The target is a sporulation related domain-containing protein from Psychroflexus.

Target sequence: MKFKLLTIVLIGFNFCFSQHKIEGEKLKLTEDLLNLKAELVKSYQLKSTYRIQLFSGSLDAAQVTENNYMDSELDYKGFIHYEAPNYKFWVGNFKTRLEADRAYLEIREFFPNALVFRPGR

Starting binder, a nanobody numbered sequentially along its chain: EVQLVESGGGLVQTGGSLRLSCTASGSISNFAKMGWYRQVPGTQYELVAGIFSTGRLKYEDSVKGRFTISRDNAKNTLYLQMNSLKPEDTGMYYCAGWTKGAVSKSWGQGTQVTVSS

Folding the sequences together gives this model.
Amino acid sequence: MKFKLLTIVLIGFNFCFSQHKIEGEKLKLTEDLLNLKAELVKSYQLKSTYRIQLFSGSLDAAQVTENNYMDSELDYKGFIHYEAPNYKFWVGNFKTRLEADRAYLEIREFFPNALVFRPGR
Amino acid sequence: EVQLVESGGGLVQTGGSLRLSCTASGSISNFAKMGWYRQVPGTQYELVAGIFSTGRLKYEDSVKGRFTISRDNAKNTLYLQMNSLKPEDTGMYYCAGWTKGAVSKSWGQGTQVTVSS
Repeated sequence: MKFKLLTIVLIGFNFCFSQHKIEGEKLKLTEDLLNLKAELVKSYQLKSTYRIQLFSGSLDAAQVTENNYMDSELDYKGFIHYEAPNYKFWVGNFKTRLEADRAYLEIREFFPNALVFRPGR
Repeated sequence: EVQLVESGGGLVQTGGSLRLSCTASGSISNFAKMGWYRQVPGTQYELVAGIFSTGRLKYEDSVKGRFTISRDNAKNTLYLQMNSLKPEDTGMYYCAGWTKGAVSKSWGQGTQVTVSS
């Protein structure tokens, strides 16, 4: 009876510790899956929308393009995007081609080599 | 290089109106954007009102409904109609234009606007 009681307590303690470890690993896996889902949704949204490319090349030249773009005081959000081996400067996040074309008409006046495109297609 | 010359600044009482003019030495249709900027004491230049070659307008929030930007391509002139003026509108006002395909703005020399209480 005393040995069986000690075995039950040890099994219960190990089960409780294992549940806390499993719960911690389940929480981390859930966070990892949520982060992966967020990255996949972001990647899909990038591919399903239109953007305007103002530059592709070296990092230094992309940063010059970024500074010139900020000086233009255009309203569209811009950022540097790396696609090996080039750094690209992209502006806008347009759900329709019509919205992108309207923005392009303004942007091309500053940046004649601007290109409307749809990422990942 | 296109030169820009502002005029129409001056002293006006609170609630008054002024019309600023900016005359270009060449065609203003060659600008991708033109605008009026002001320097608030102790700060950098801020855009007051802008007009894009497409006709799209942009206003600083503090001047919406009081100021109107316009242009006359035949006269190569940009205008700023300023109504319901306030003491905080006091400053040096500059005309600027971004030449199509260029990386920098052309600036005028400025015109002073002073709004008294």

The structures are computed, and every effect on binding is a judgment of a modelled interface, not a measurement.

What does p.Trp98Arg do in the binder's CDR3?

Prediction: Binding is greatly reduced. Trp98 rests against the target's Asp71, Ser72 and Phe110, whereas the arginine variant finds no reliable placement. A positive charge might suit this acidic surface, but it apparently cannot replace the broad aromatic ring.

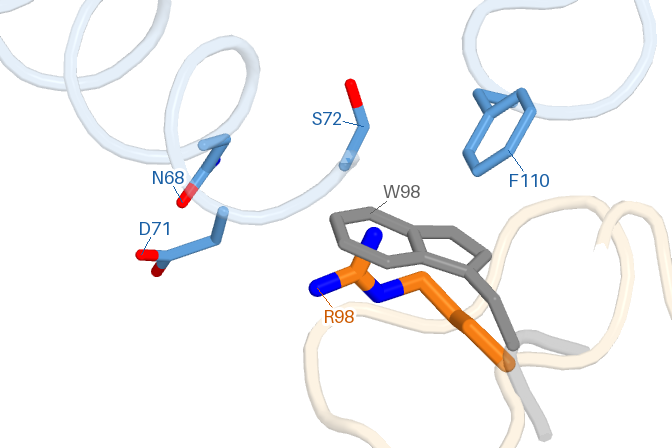
The p.Trp98Arg variant is overlaid on the earlier pose near target Asn68, Asp71, Ser72 and Phe110, with the old side chain gray, the new one orange and target residues blue. Throughout, dashed lines are the polar contacts of just the one model drawn; the text counts only contacts that most of the models share.

How does the binder respond to p.Ser53Thr in CDR2?

Prediction: The substitution is harmful to predicted binding. Ser53 forms a hydrogen bond with the target's Glu109, while threonine makes no lasting contact. The hydroxyl remains, so the added methyl group may turn it away from its partner.

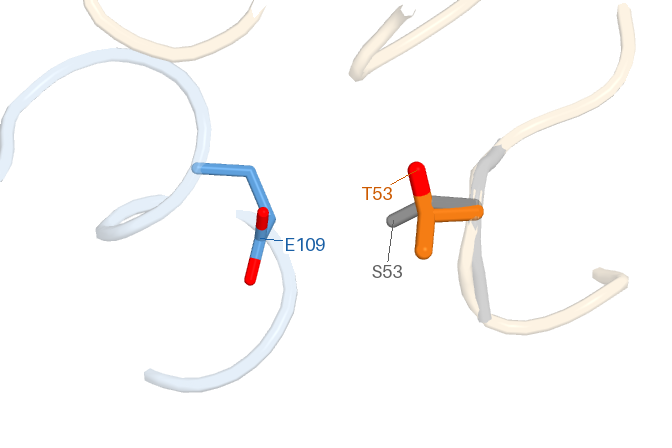
The p.Ser53Thr substitution is shown with target Glu109.

What follows from p.Lys100Gly in CDR3?

Prediction: This is a much poorer predicted binder. Lys100 lies along the target's Glu109 and forms a salt bridge with it. With glycine, the binding position becomes uncertain, probably reflecting the loss of that side chain and perhaps a floppier loop.

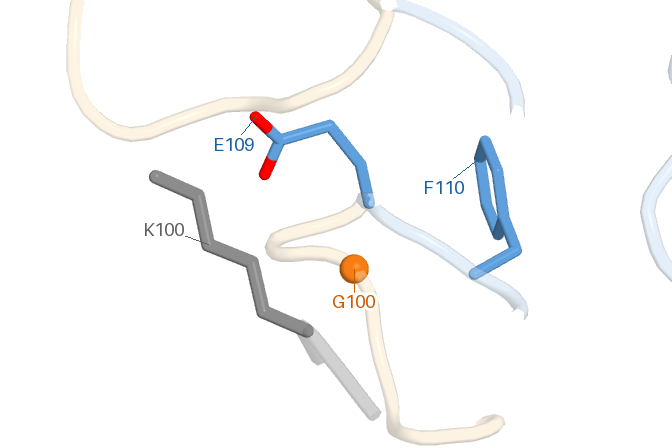
The p.Lys100Gly substitution appears beside target Glu109 and Phe110.

How does p.Lys58Tyr in CDR2 fare?

Prediction: Binding is reduced. Lys58 touches the target's Asp75 and pairs with its charge, but tyrosine finds no stable partner. The binder's Lys33 also loses its salt bridge to target Glu73, despite some new contacts elsewhere. A neutral ring seems ill suited to this acidic loop.

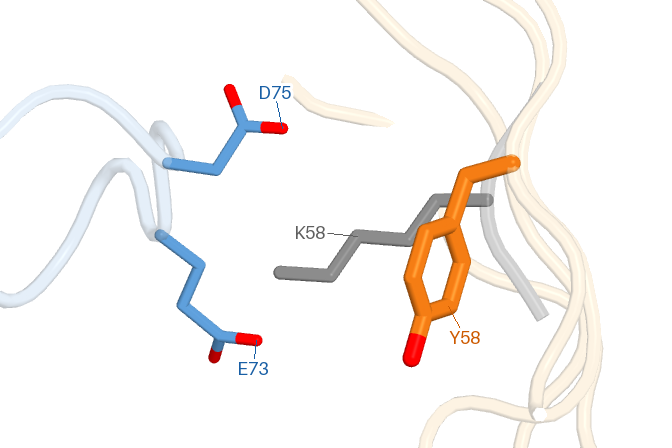
The p.Lys58Tyr substitution is drawn with target Glu73 and Asp75.

What is the effect of p.Thr54Leu in CDR2?

Prediction: Binding is improved, and this variant becomes the best design so far. Thr54 touches the target's Glu106 and hydrogen-bonds to it, while leucine settles against the target's Leu105 instead. Burying nonpolar surface here appears to be worth more than the hydrogen bond.

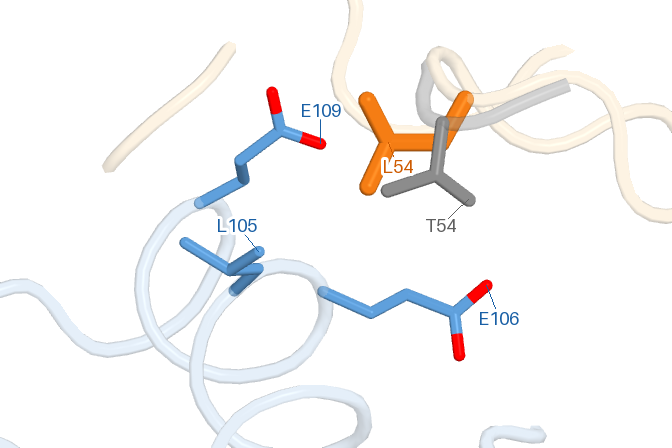
The p.Thr54Leu substitution is shown with target Leu105, Glu106 and Glu109.

With Leu54 in place, what do p.Phe52Trp and p.Leu54Glu do together in CDR2?

Prediction: The pair is predicted to be very harmful. Before the change, Phe52 contacts the target's Leu74, Glu106 and Phe110, and Leu54 meets its Leu105. Afterward, no dependable arrangement emerges. Tryptophan may be too bulky, or glutamate may be repelled by nearby acids, but the effects cannot be separated.

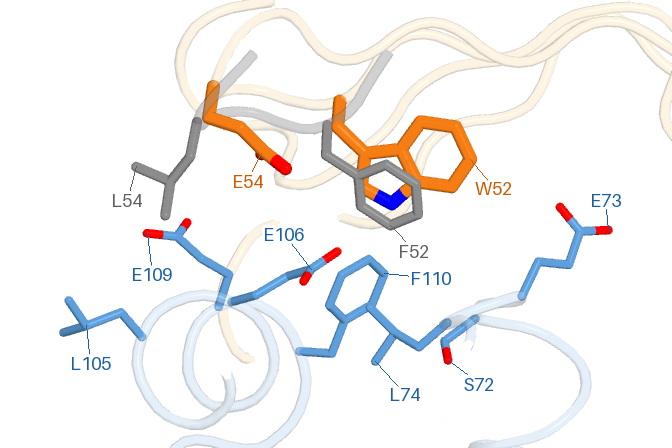
The p.Phe52Trp and p.Leu54Glu substitutions appear with target residues including Leu74, Leu105, Glu106 and Phe110.

What about p.Ser53Tyr?

Prediction: The variant is a poorer predicted binder. Tyrosine trades the hydrogen bond to the target's Glu109 for contact with its Leu105, Glu106 and Glu109. Meanwhile, the binder's Phe52 loses target Leu74 and Glu106, and its framework Leu47 loses target Glu73. The ring seems to make its contacts at the expense of others.

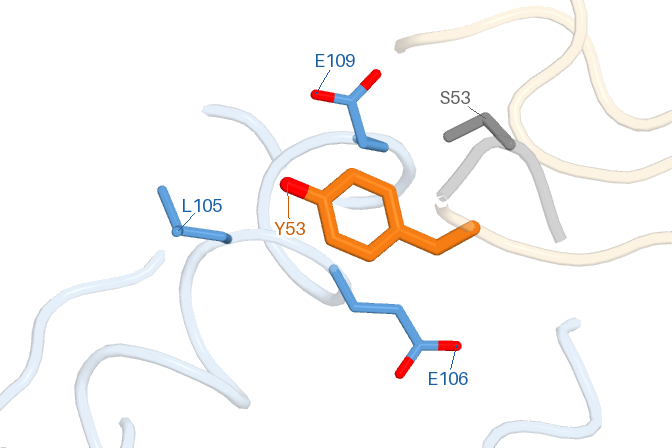
The p.Ser53Tyr substitution is drawn with target Leu105, Glu106 and Glu109.

What happens when p.Ser53Arg is combined with p.Arg56Tyr in CDR2?

Prediction: Binding is reduced. Arg53 turns the hydrogen bond with the target's Glu109 into a salt bridge. However, Tyr56 only grazes target Glu106, where Arg56 has salt bridges to Asp75 and Glu106 and a hydrogen bond to the Leu74 backbone. The binder's Gly101 also loses its backbone hydrogen bond to target Glu109. The new charge pair apparently does not cover these losses.

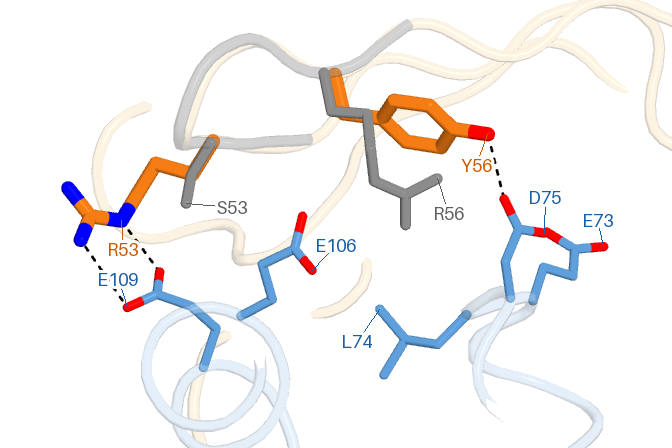
The p.Ser53Arg and p.Arg56Tyr substitutions are shown with target residues including Leu74, Asp75, Glu106 and Glu109.

How do p.Phe52Val and p.Ser53Asp fare as a pair?

Prediction: Binding is sharply reduced, and the binder cannot be placed with any certainty. Valine may be too short to reach the target's Leu74 and Phe110 as Phe52 does. Aspartate replaces a hydrogen-bond partner of target Glu109 with a like charge. Either could be responsible.

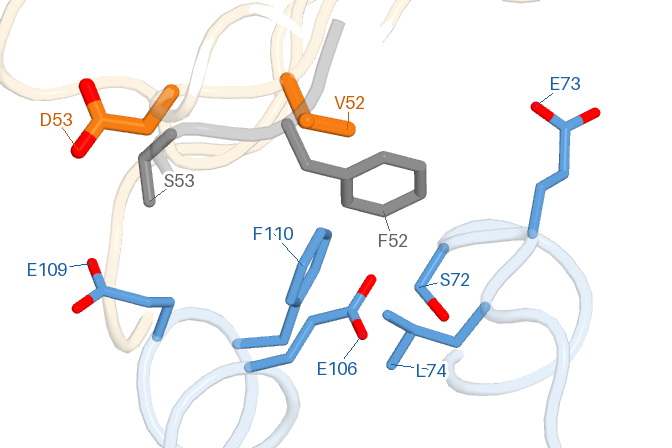
The p.Phe52Val and p.Ser53Asp substitutions appear with target residues including Leu74, Glu109 and Phe110.

What does p.Lys33Phe do in CDR1?

Prediction: This is a better predicted binder, and it is carried forward with Leu54. Lys33 touches the target's Phe110, forms a salt bridge with Glu73 and hydrogen-bonds to the Ser72 backbone. Phenylalanine gives up the polar bonds and lies against Glu73 and Phe110. The binder's Lys58 now pairs with target Glu73, and Trp98 reaches target Asn68. The ring plausibly fits better while another lysine balances the charge.

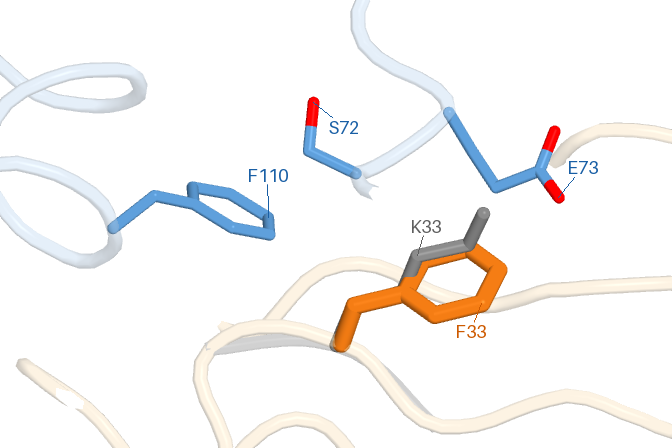
The p.Lys33Phe substitution is drawn with target Ser72, Glu73 and Phe110.

On this background, what comes of p.Phe52Glu with p.Leu54Thr?

Prediction: The combination is harmful to predicted binding. Phe52 contacts the target's Glu73, Leu74, Glu106 and Phe110, whereas Glu52 meets Ser72, Phe110 and the Glu73 backbone. Thr54 gives up target Leu105 and merely brushes Phe110. The binder shifts, moving its Phe33 from target Glu73 and Phe110 to Asp71. Losing both nonpolar side chains probably unsettles the fit.

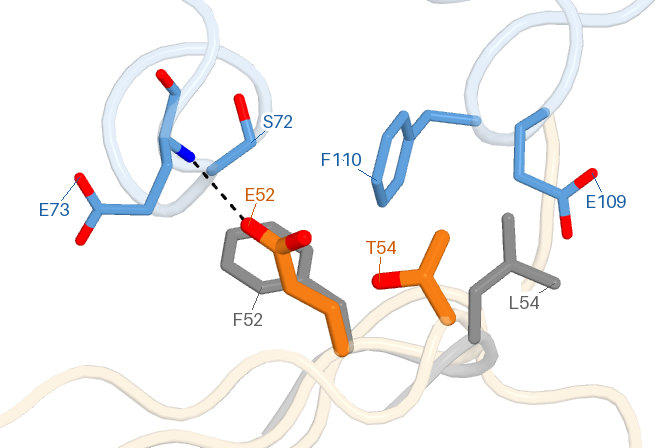
The p.Phe52Glu and p.Leu54Thr substitutions are shown near target Ser72, Glu73, Glu109 and Phe110, with the old binder overlaid on the new pose.

What is the result of p.Leu54Phe together with p.Val103Pro in CDR3?

Prediction: The pair is predicted to be helpful, and both substitutions join Phe33 in the best design so far. Position 54 moves its contact from the target's Leu105 to Glu106. Proline, like valine, only skims target Asn68. Salt bridges from binder Arg56 to target Asp75 and from binder Lys105 to target Asp71 disappear, so the contacts do not readily explain the gain. A broader ring or a stiffer loop could contribute.

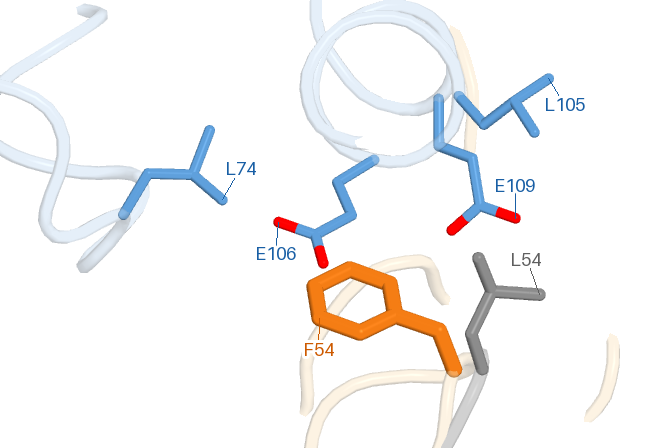
The p.Leu54Phe substitution appears with target Leu74, Leu105, Glu106 and Glu109.

What do p.Phe33Arg and, in CDR3, p.Gly101Asn do together?

Prediction: They make a far poorer predicted binder, with no trustworthy pose. Arginine removes the ring that lies against the target's Glu73 and Phe110. Gly101 forms a backbone-to-backbone hydrogen bond with target Glu109, a close approach that an added side chain might obstruct. Their separate shares are unknown.

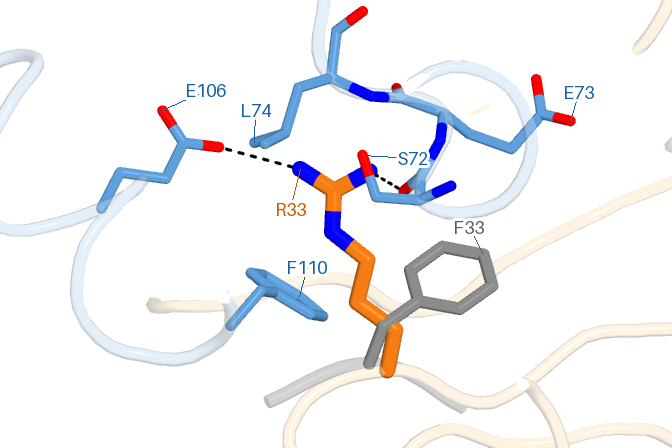
The p.Phe33Arg substitution is drawn with target residues including Glu73 and Phe110.

How does the design respond to p.Ser53Gly with p.Lys58Arg?

Prediction: Binding is greatly reduced, and the modelled complex becomes unreliable. Glycine removes the hydroxyl that bonds to the target's Glu109. Lys58 forms salt bridges with target Glu73 and Asp75 and bonds to the Glu73 backbone. Arginine keeps the charge but may not match that geometry, though neither substitution can be singled out.

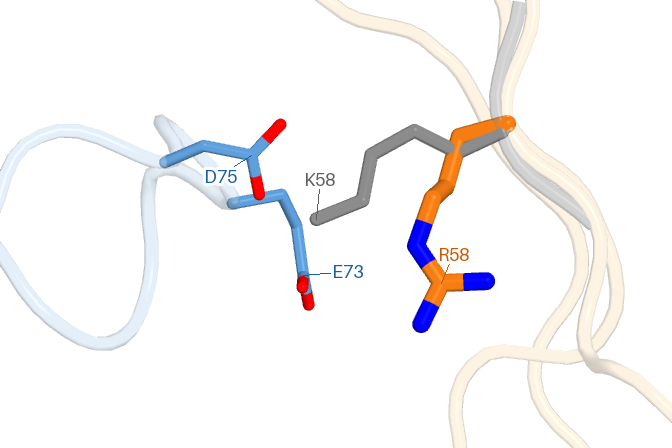
The p.Lys58Arg substitution is shown near target Glu73 and Asp75, with the variant overlaid on the earlier pose.

What about p.Lys105Asp in CDR3?

Prediction: The substitution is predicted to be very harmful. The binder's Lys105 touches the target's Asp71, hydrogen-bonds to its backbone and forms a salt bridge with target Glu73. With aspartate, no convincing placement remains. A short, negative side chain probably turns attraction into repulsion.

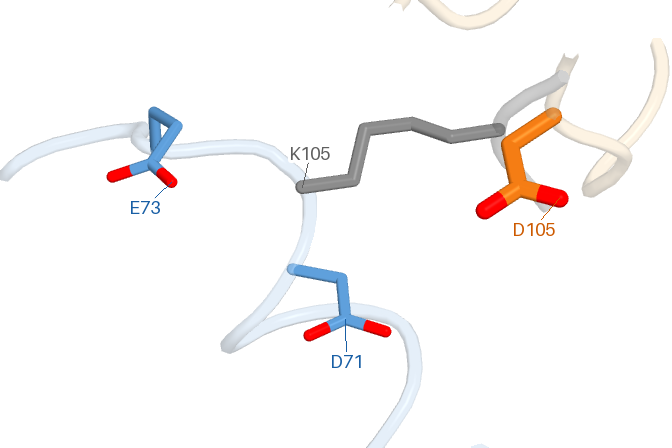
The p.Lys105Asp variant is overlaid on the earlier pose beside target Asp71 and Glu73.

What follows from p.Phe54Asn combined with p.Trp98Ile?

Prediction: Binding is reduced. Trp98 spans the target's Asn68, Asp71, Ser72, Phe110 and Phe111, but isoleucine reaches only Ser72 and Phe110. Asn54 hardly meets target Glu106, against which Phe54 rests. The binder's Arg56 regains its salt bridge to target Asp75, which seems too little to offset the lost aromatic surface.

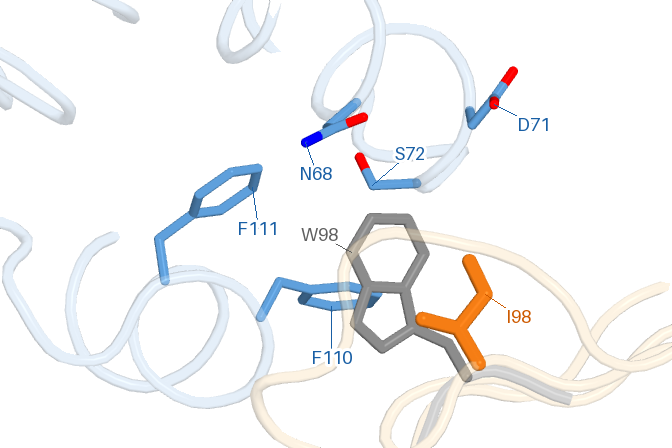
The p.Trp98Ile substitution appears with target Asn68, Asp71, Ser72, Phe110 and Phe111.

What happens with p.Phe33Lys and p.Phe54Thr, which restore the starting residues at these positions?

Prediction: This is a much poorer predicted binder. Lys33 recovers its bonds to the target's Ser72 backbone and Glu73, but the binder's Lys58 loses its own salt bridge to Glu73. Thr54 makes only faint contact with target Glu106. Pro103 is still present, so it does not sustain the predicted gains on its own.

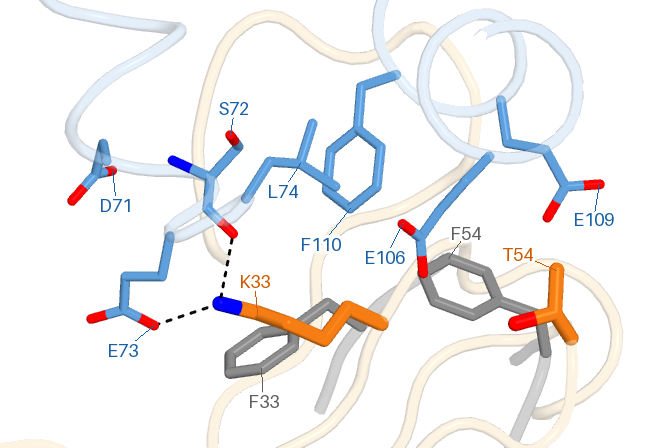
The p.Phe33Lys and p.Phe54Thr substitutions are drawn with target residues including Ser72, Glu73, Glu106 and Phe110.

How do p.Gly101Ser and p.Ala102Met in CDR3 fare together?

Prediction: Binding is sharply reduced, with no well-defined pose. Before the change, Gly101 bonds to the backbone of the target's Glu109, and Ala102 lightly touches target Phe110. Larger side chains may crowd or reshape this turn, although the pair does not reveal which matters more.

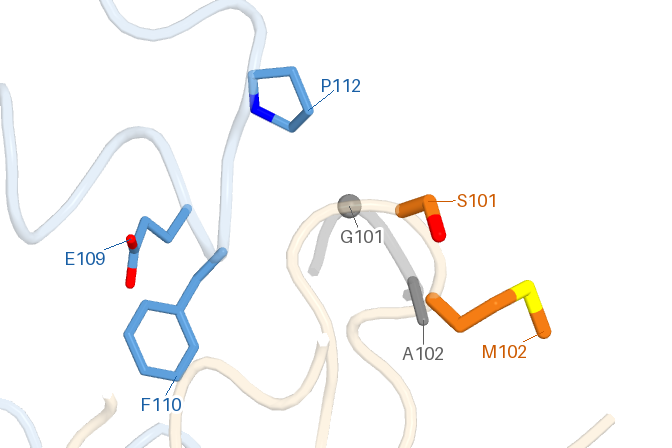
The p.Gly101Ser and p.Ala102Met variant is overlaid on the earlier pose near target Glu109, Phe110 and Pro112.

The best design overall carries p.Lys33Phe, p.Thr54Phe and p.Val103Pro. It is a far better predicted binder than the start, and its interface is modelled with confidence.

Final sequence: EVQLVESGGGLVQTGGSLRLSCTASGSISNFAFMGWYRQVPGTQYELVAGIFSFGRLKYEDSVKGRFTISRDNAKNTLYLQMNSLKPEDTGMYYCAGWTKGAPSKSWGQGTQVTVSS

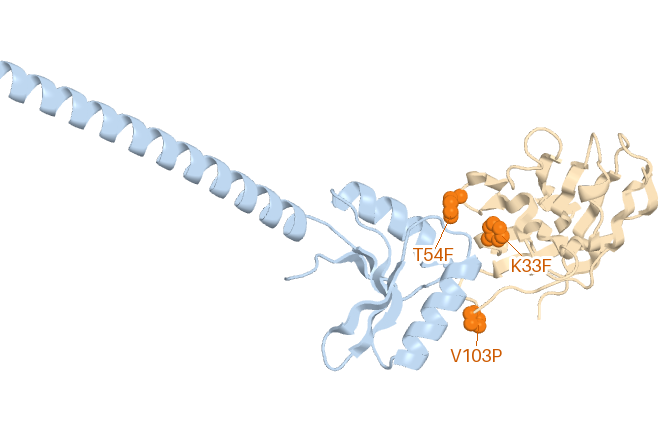
The whole final complex shows the target in pale blue, the binder in pale orange and the side chains that differ from the start as orange spheres.

For this target, the predictions favor a binder with an aromatic center and positive charges around it. The binder's Phe33, Phe52 and Trp98 gather around the target's Phe110 and extend to the stretch from Asn68 to Leu74. Binder position 54 does best with a large nonpolar side chain facing the target helix at Leu105 and Glu106. The contribution of binder Pro103 remains unresolved.

Around that center, the favored binder pairs Arg56 with target Glu106, Lys58 with target Glu73 and Asp75, Lys100 with target Glu109, and Lys105 with target Asp71 and Glu73. Small residues make the close hydrogen bonds to target Glu109, Ser53 through its hydroxyl and Gly101 through its backbone. The framework's Tyr37 and Leu47 also meet target Glu73.

The predictions argue against adding acidic residues to this binding face, removing the surrounding positive charges, or putting charged or smaller side chains in place of the central rings. They also discourage changing Ser53 or enlarging Gly101 and Ala102, though the evidence for those last positions, as for 52 and 56, comes only from paired substitutions.